Scientist: The target is small ubiquitin-related modifier, with this sequence: MGDDNAPKEKNNEPINLTVHGQDGSVIHFKIKRTTPFKKLMNAYCQRLGLTLSNVRFTCDGEHVQYEDTPESLDLHDNDTIEVFQTQTGGI

The starting binder is a nanobody, numbered sequentially along its chain: QLQLVESGGGLVQAGGSLRLSCTASGSLIGAGWFRQGPGKEREFVAYIDLVTGITYYADSVKGRFTISRDNAKNTLYLQMNSLKSEDTAVYYCAADDLRRSLLDQVWGKGTRVTVSS

The two are predicted to dock like this:
Amino acid sequence: MGDDNAPKEKNNEPINLTVHGQDGSVIHFKIKRTTPFKKLMNAYCQRLGLTLSNVRFTCDGEHVQYEDTPESLDLHDNDTIEVFQTQTGGI
Amino acid sequence: QLQLVESGGGLVQAGGSLRLSCTASGSLIGAGWFRQGPGKEREFVAYIDLVTGITYYADSVKGRFTISRDNAKNTLYLQMNSLKSEDTAVYYCAADDLRRSLLDQVWGKGTRVTVSS
């Protein structure tokens, strides 16, 4: 029997993610699959002069938590993250 | 590797104007200005998304500062009008570079602006 040829796990190479704002802006990040998203969220906010508590990040409509990683969310190269104001009320 | 060089800092009287420049060694997709005043933390000043042209400003500079660019020269500008003593700081250019791991922007070494009252 052939050994299981199981390159099922990849090394921890960085992946590209794009972050889309509601105003049409696009910010590009390249991070390791194990990097906590709090680092990306902080970098995004710092880059645009935003306050982290005033924005919310989602992937496929699901909120991204501080301790999530690309690995924990099973994200792949060139996946998209969206950013919204946290204020609710108006569409 | 992308490198950024700021210029245009100096001493200026309150109410005056100054234009800062940031020349990049390569193409940019987004870039901005930050500043750090004496004894203070670095703070955001302005950012431009170079693909869409959308600009962002800190509230403290809106209406007085304008960020712009010259793509032919790979140069980012910050026009600063109606300067106040509170604008005294080292001003840093920072840019997004898709060719690098990008939690951090690439930064220049800064140019000092002193506003005398």

All structures and changes in binding here come from computation, not measurement.

What happens with the binder edit Leu103 to Thr?

Colleague: Predicted affinity decreases. In the starting design, our baseline, Leu103 nestles against the target's Phe29, Ile31, Lys39 and Leu40, where a strand meets the helix, and its backbone hydrogen-bonds to target Arg47. The candidate has no reliable bound arrangement. Threonine is probably too short and polar for this greasy patch.

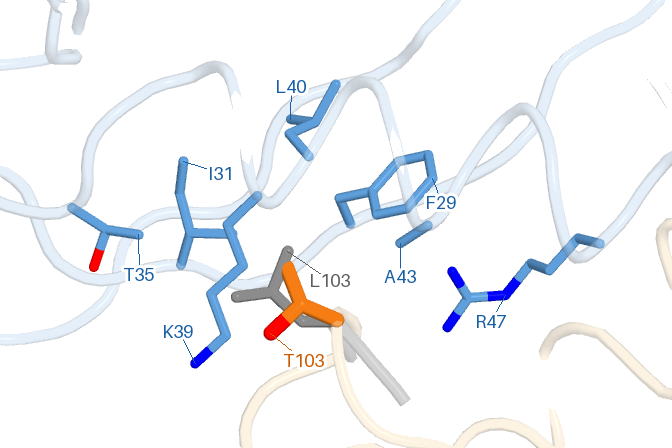
Leu103 to Thr, with the old side chain gray, the new one orange, and target residues including Phe29, Ile31 and Leu40 blue. Here and below, any dashes link polar atoms that lie close in one sampled model; some don't hold up in repeat predictions, and the text doesn't count them.

Scientist: What about Ile54 to Leu with Asp104 to Gln?

Colleague: Predicted affinity is essentially unchanged, so the baseline stays. Ile54 only grazes the target's Asp23 and Ser25, while leucine rests more fully on Ser25. Position 104 hardly reaches target Arg47 with either side chain. Both edits seem to alter only marginal contacts.

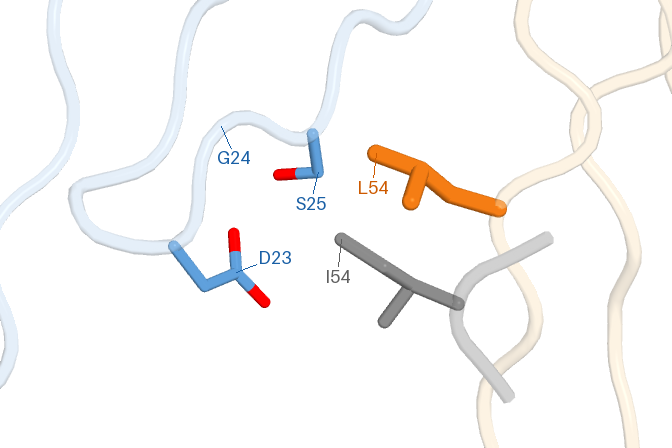
Ile54 to Leu beside target Asp23, Gly24 and Ser25.

Scientist: And Tyr47 to Val together with Arg99 to Gly?

Colleague: That candidate comes out behind in the prediction and cannot be placed with confidence. The binder's Tyr47 lies against the target's Ile27, Arg47 and Leu48, a span valine may be too small to cover. Binder Arg99 has no consistent target contact, but glycine could loosen its loop, so either edit may contribute.

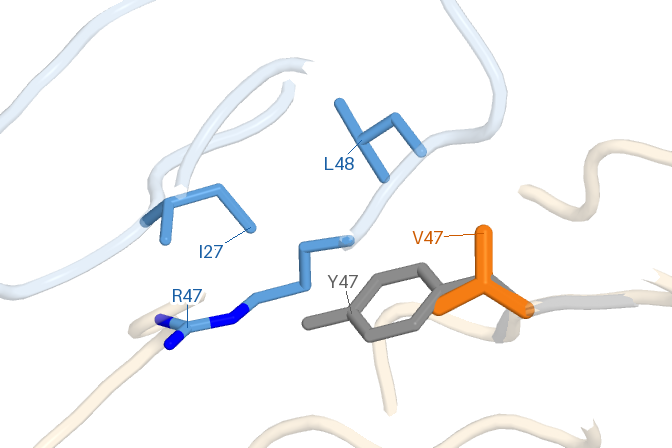
Tyr47 to Val, laid onto the baseline pose, with target Ile27, Arg47 and Leu48.

Scientist: How does Gln105 to Glu fare?

Colleague: The modelled interface deteriorates. Gln105 rests against target Arg47, and although an acid might seem a natural partner for arginine, no dependable complex emerges. Perhaps this position lies along the arginine's hydrocarbon stem, where a charge would lose water without gaining a well-placed partner.

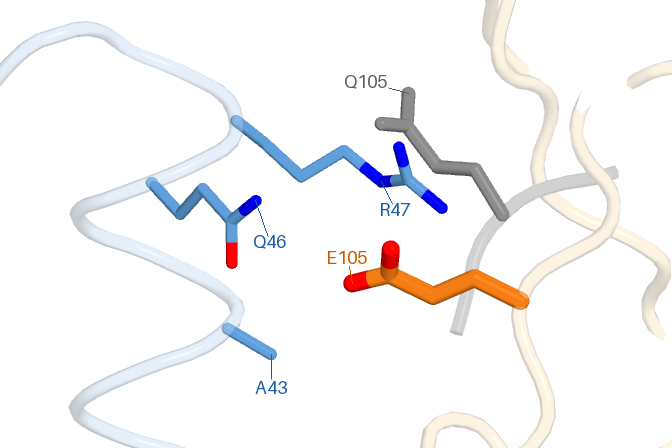
Gln105 to Glu near target Ala43, Gln46 and Arg47.

Scientist: What does Tyr47 to Asp do?

Colleague: It is predicted to impair binding, and the binder's placement becomes uncertain. This edit isolates the tyrosine. Its broad ring probably supplies a surface for the target's Ile27, Arg47 and Leu48 that a small, charged side chain cannot replace.

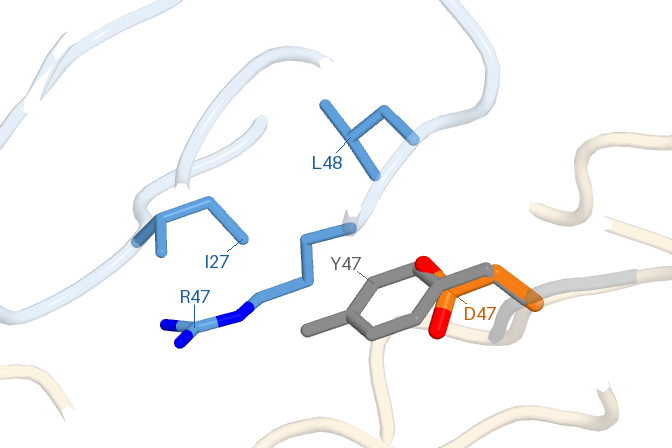
Tyr47 to Asp, superposed on the baseline pose, with target Ile27, Arg47 and Leu48.

Scientist: Suppose the edits are Asp96 to Glu and Gln105 to Asp?

Colleague: Predicted affinity decreases. Both original residues touch target Arg47, and Asp96 forms a salt bridge with it. Glutamate keeps the charge but may overshoot, while aspartate puts another acid at 105. With no trustworthy structure for the candidate, these remain inferences.

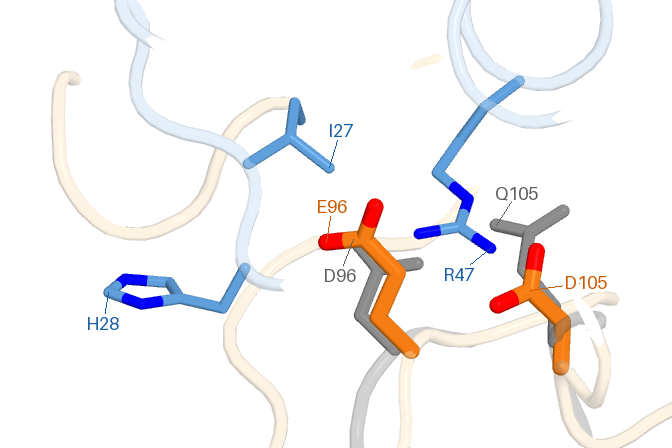
Asp96 to Glu and Gln105 to Asp, overlaid on the baseline pose, with target Ile27, His28 and Arg47.

Scientist: How about Leu98 to Val with Leu102 to His?

Colleague: The pair comes out behind in the prediction, without a settled binding position. Leu98 merely brushes target Lys30. Leu102 leans on target Phe29, and its backbone hydrogen-bonds to the target's Lys30 backbone and to Arg47. Histidine may disturb that arrangement, though its effect cannot be separated from valine's.

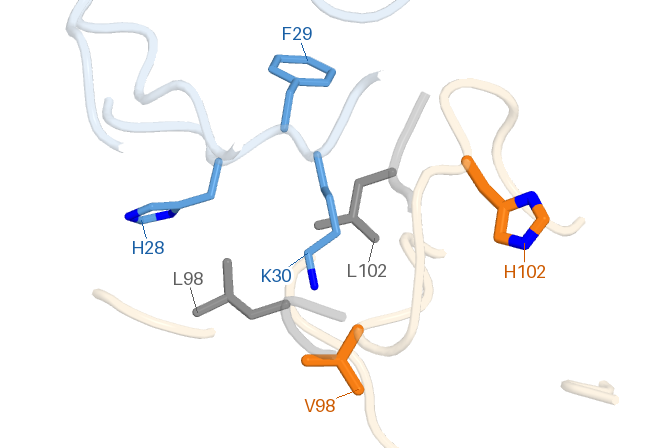
Leu98 to Val and Leu102 to His beside target His28, Phe29 and Lys30.

Scientist: What follows from Leu103 to Gln and Gln105 to Asp?

Colleague: The modelled interface deteriorates, and no convincing complex forms. Glutamine brings a polar amide to the spot where leucine meets the target's Phe29, Ile31 and Leu40, and aspartate replaces a neutral contact with target Arg47. Both resemble unfavorable single edits, so both plausibly cost something.

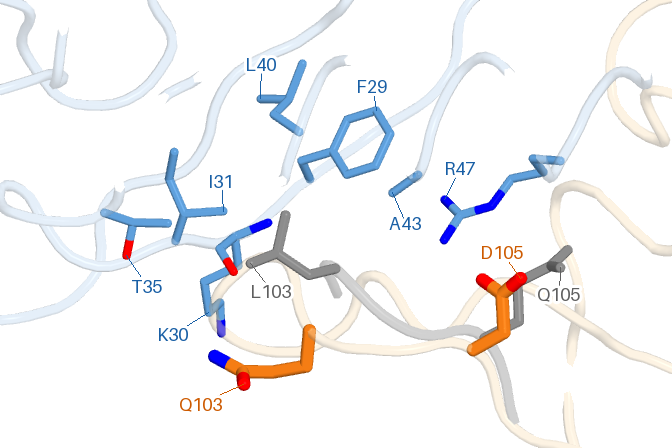
Leu103 to Gln and Gln105 to Asp, laid onto the baseline pose, with target residues including Phe29, Leu40 and Arg47.

Scientist: And Leu102 to Trp with Leu103 to Glu?

Colleague: These edits are predicted to impair binding. Both leucines contact target Phe29 in the baseline, whereas the candidate's contacts are unresolved. Tryptophan may crowd the loop, and glutamate would carry a charge into a largely nonpolar site, a cost that nearby target Lys39 may not repay.

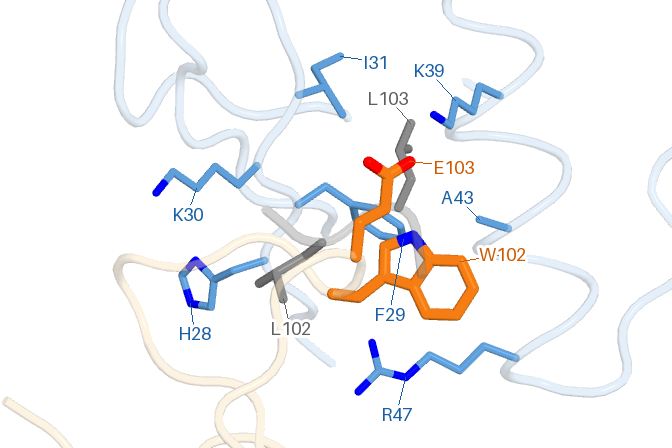
Leu102 to Trp and Leu103 to Glu among target residues including Phe29, Ile31 and Lys39.

Scientist: What about Leu98 to His and Leu103 to Arg?

Colleague: Predicted affinity decreases, and the binder finds no clear seat. Leu98 scarcely meets target Lys30, so suspicion falls more on Arg103, which would put a positive charge by the target's Ile31, Leu40 and like-charged Lys39. The histidine could also contribute.

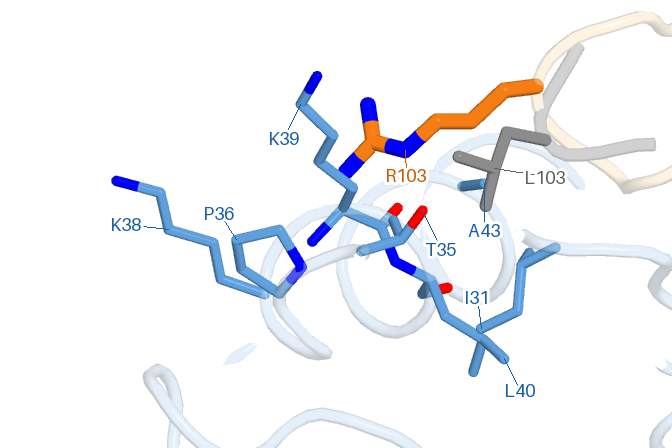
Leu103 to Arg, superposed on the baseline pose, with target residues including Ile31, Lys39 and Leu40.

Scientist: How do Thr52 to Gly, Leu98 to Ala and Gln105 to Leu fare together?

Colleague: The modelled interface improves, and this candidate becomes the baseline. Leu105 lies against both Gln46 and Arg47 on the target helix, where glutamine met only Arg47. Ala98 makes a backbone hydrogen bond to target Lys30 in place of a glancing touch, and position 52 shifts its faint contact from target Gly24 to His28.

Elsewhere, binder Asp49 gains packing on target Ile27 and hydrogen bonds to the side chain and backbone of His28. Binder Tyr47 loses contact with target Leu48, while target Arg47 loses packing from Asp96 and the backbone bond from Leu102. Leucine may suit the helix's hydrocarbon side-chain stems while the smaller residues let the loops resettle, but no edit can take sole credit.

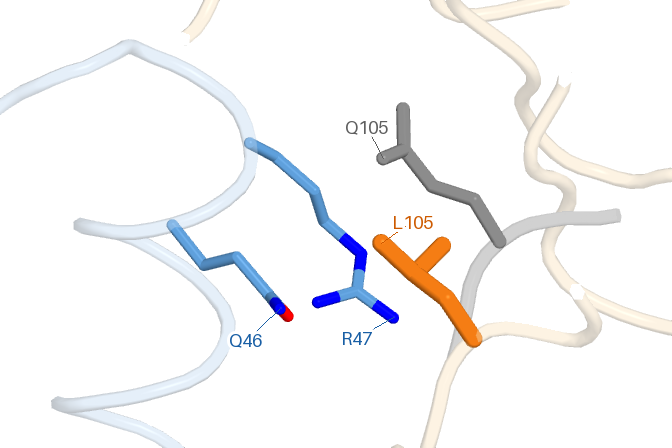
Gln105 to Leu beside target Gln46 and Arg47.

Scientist: What happens with Asp49 to Asn, Ser101 to Ile and Leu105 to Met?

Colleague: The candidate comes out behind in the prediction. Asn49 trades aspartate's contacts with target Ile27 and His28 for a hydrogen bond to the Val26 backbone. Ile101 meets target Phe29, whereas serine met Pro14, Lys30 and Ile31. Met105 keeps leucine's partners. Binder Tyr47 regains target Leu48, but binder Tyr56 loses its hold on target Val26 and Ile27. A poorer fit along the strand is the likely cost.

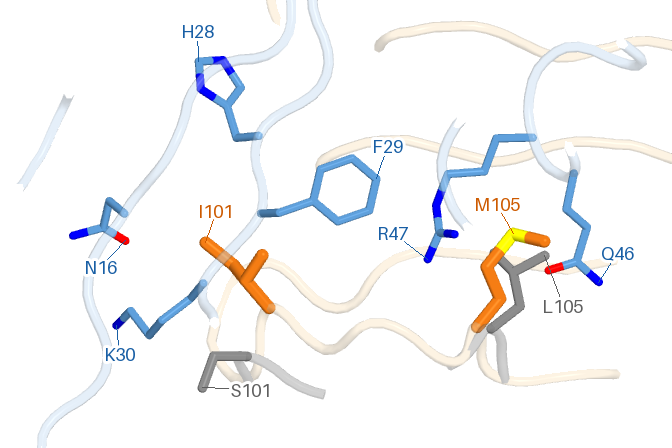
Ser101 to Ile and Leu105 to Met, with the old binder laid onto the new pose, near target Phe29, Lys30, Gln46 and Arg47.

Scientist: And Asp96 to Ile, Arg100 to Ser and Leu102 to Ile?

Colleague: Predicted affinity decreases sharply, leaving no credible bound structure. Isoleucine cannot reproduce Asp96's salt bridge to target Arg47, which may explain part of the loss. Arg100 only skims target Lys30, and Leu102 in this baseline bonds through its backbone to target Lys39, but either replacement could also reshape the loop.

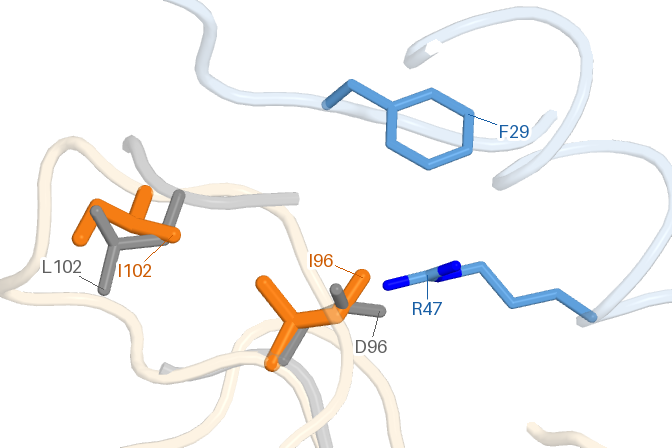
Asp96 to Ile and Leu102 to Ile, overlaid on the baseline pose, with target Phe29 and Arg47.

Scientist: What does Leu105 to His do?

Colleague: The modelled interface deteriorates severely, and the binder's position is no longer well defined. Leucine fits against the target's Gln46 and Arg47, and a rigid, more polar ring probably matches their stems poorly. Polar target residues can still present a nonpolar surface.

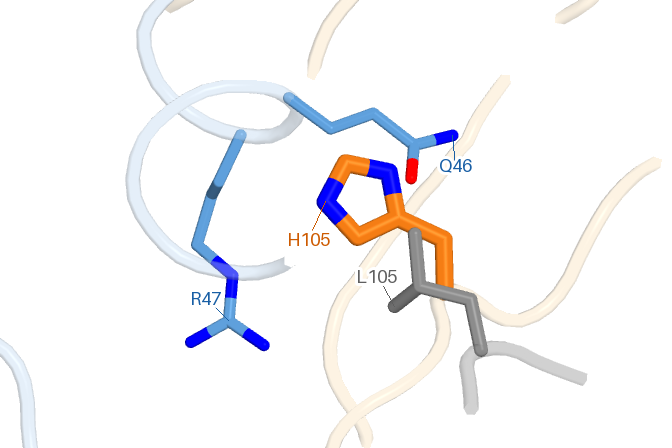
Leu105 to His next to target Gln46 and Arg47.

Scientist: How about Arg100 to His with Leu103 to Gly?

Colleague: That comes out far behind in the prediction, with no reliable placement. Arg100 has just a fleeting contact with target Lys30, but Leu103 now touches the target's Phe29, Ile31, Lys39, Leu40 and Ala43. Glycine would leave that site empty and make the loop floppier, which is probably the larger problem.

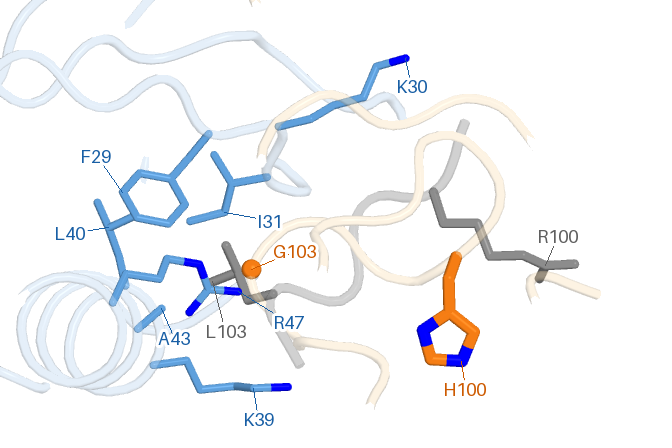
Arg100 to His and Leu103 to Gly, laid onto the baseline pose, with target residues including Phe29, Lys30 and Leu40.

Scientist: What about Leu102 to Asp?

Colleague: Predicted affinity increases greatly, and the edit joins the baseline. Both residues make the same backbone hydrogen bond to target Lys39. Binder Ile54 gains contact with target Val26, while binder Phe34 loses target Gln46. These shifts don't explain so large a gain. An acid near Lys39 may be electrostatically favorable, but no salt bridge from Asp102 appears.

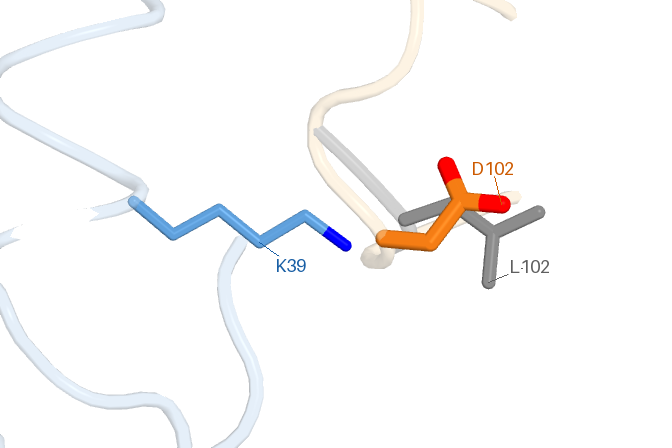
Leu102 to Asp beside target Lys39.

Scientist: And Ile54 to Ser with Tyr56 to Ala?

Colleague: They are predicted to improve binding, and both carry forward. Ile54 rested on target Val26, while serine hydrogen-bonds to that residue's backbone and sits against Ser25. Ala56 barely reaches target Leu48, giving up tyrosine's packing on Ser25, Ile27 and Leu48 and its bond to the Val26 backbone. A salt bridge from binder Asp104 to target Lys39 also goes. Serine may take over tyrosine's bonding role with less bulk, though the contacts alone don't explain the net gain.

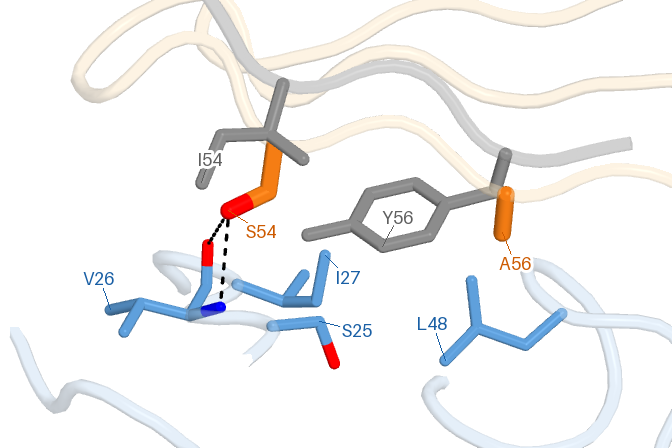
Ile54 to Ser and Tyr56 to Ala with target Ser25, Val26, Ile27 and Leu48.

Scientist: What comes of Tyr47 to Asp, Arg100 to Tyr and Leu105 to Gln?

Colleague: The modelled interface deteriorates markedly. Asp47 forms a salt bridge with target Arg47 and still touches Leu48, but loses Ile27. Gln105 only grazes the target's Gln46 and Arg47, and Tyr100 lacks even arginine's faint contact with target Lys30. Binder Phe34 picks up target Gln46 and Arg47, and binder Ile29 moves from target His28 to Phe29. The binder's Ser54 and Ser101 lose their packing on target Ser25 and Pro14, respectively. The new salt bridge apparently cannot make up for the lost packing.

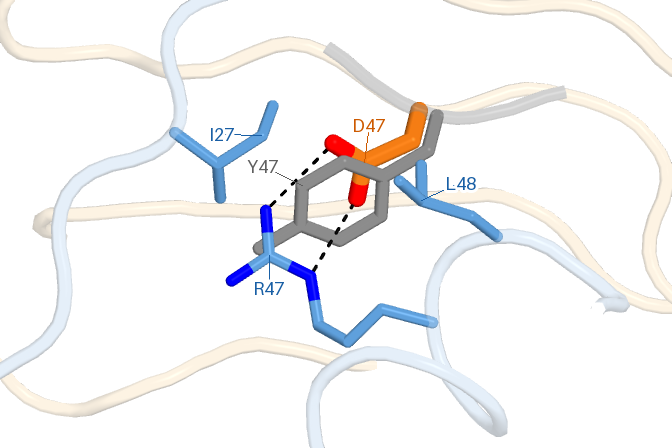
Tyr47 to Asp among target Ile27, Arg47 and Leu48.

Scientist: How does Asp49 to Ser fare?

Colleague: Predicted affinity decreases, so the baseline stands. Serine still hydrogen-bonds to target His28, but loses the bond to its backbone and the packing on Ile27 and His28. Binder Ser54 gains some contact with target Val26. Aspartate's branched carboxylate probably engages side chain and backbone together in a way a short hydroxyl cannot.

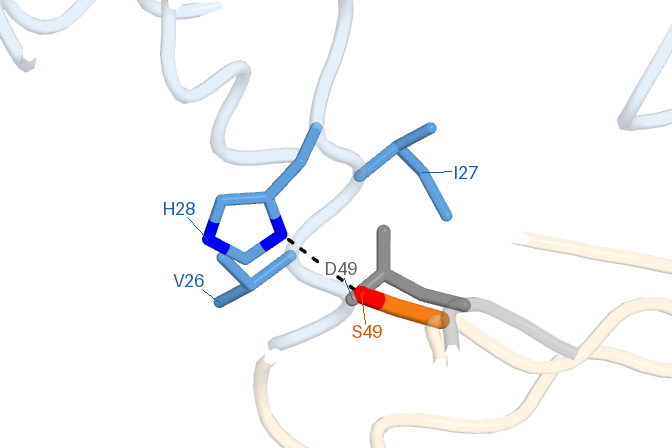
Asp49 to Ser beside target Val26, Ile27 and His28.

Scientist: Which design is best overall?

Colleague: The one carrying Thr52 to Gly, Ile54 to Ser, Tyr56 to Ala, Leu98 to Ala, Leu102 to Asp and Gln105 to Leu. It comes out far ahead of the start in the prediction, with a confidently modelled interface. Its sequence is: QLQLVESGGGLVQAGGSLRLSCTASGSLIGAGWFRQGPGKEREFVAYIDLVGGSTAYADSVKGRFTISRDNAKNTLYLQMNSLKSEDTAVYYCAADDARRSDLDLVWGKGTRVTVSS

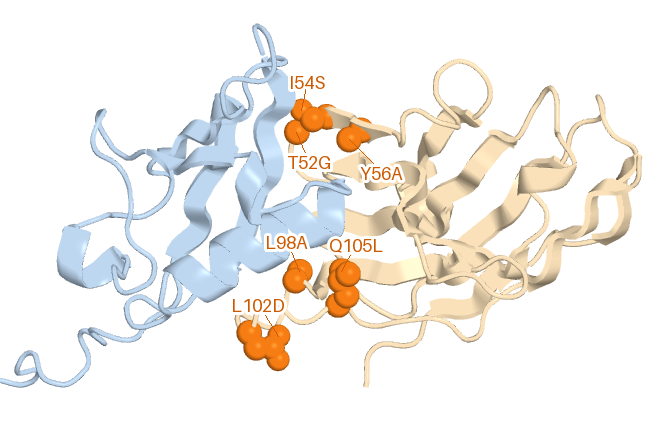
The whole final complex, with the target pale blue, the binder pale orange, and side chains that differ from the start as orange spheres.

Scientist: So what does this target want from a binder?

Colleague: The predictions favor nonpolar packing at three binder positions: leucine at 103 between the target's strand and helix, leucine at 105 against target Gln46 and Arg47, and tyrosine at 47 across target Ile27, Arg47 and Leu48. Binder Phe44 adds packing nearby and Asp96 pairs with target Arg47, though neither is tested alone.

Along the target strand, they favor compact hydrogen-bonding partners: binder Asp49 for target His28, Ser54 for the backbone of target Val26, and the Ala98 backbone for target Lys30. The small residues at 52, 54, 56 and 98 are supported only in combination. Aspartate at 102 is strongly favored over leucine, for uncertain reasons.

They argue against shrinking Tyr47 or Asp49, putting polar or tiny residues at 103, and placing an acid or histidine at 105. Above all, they discourage giving up good packing merely to set an opposite charge beside the target's Arg47.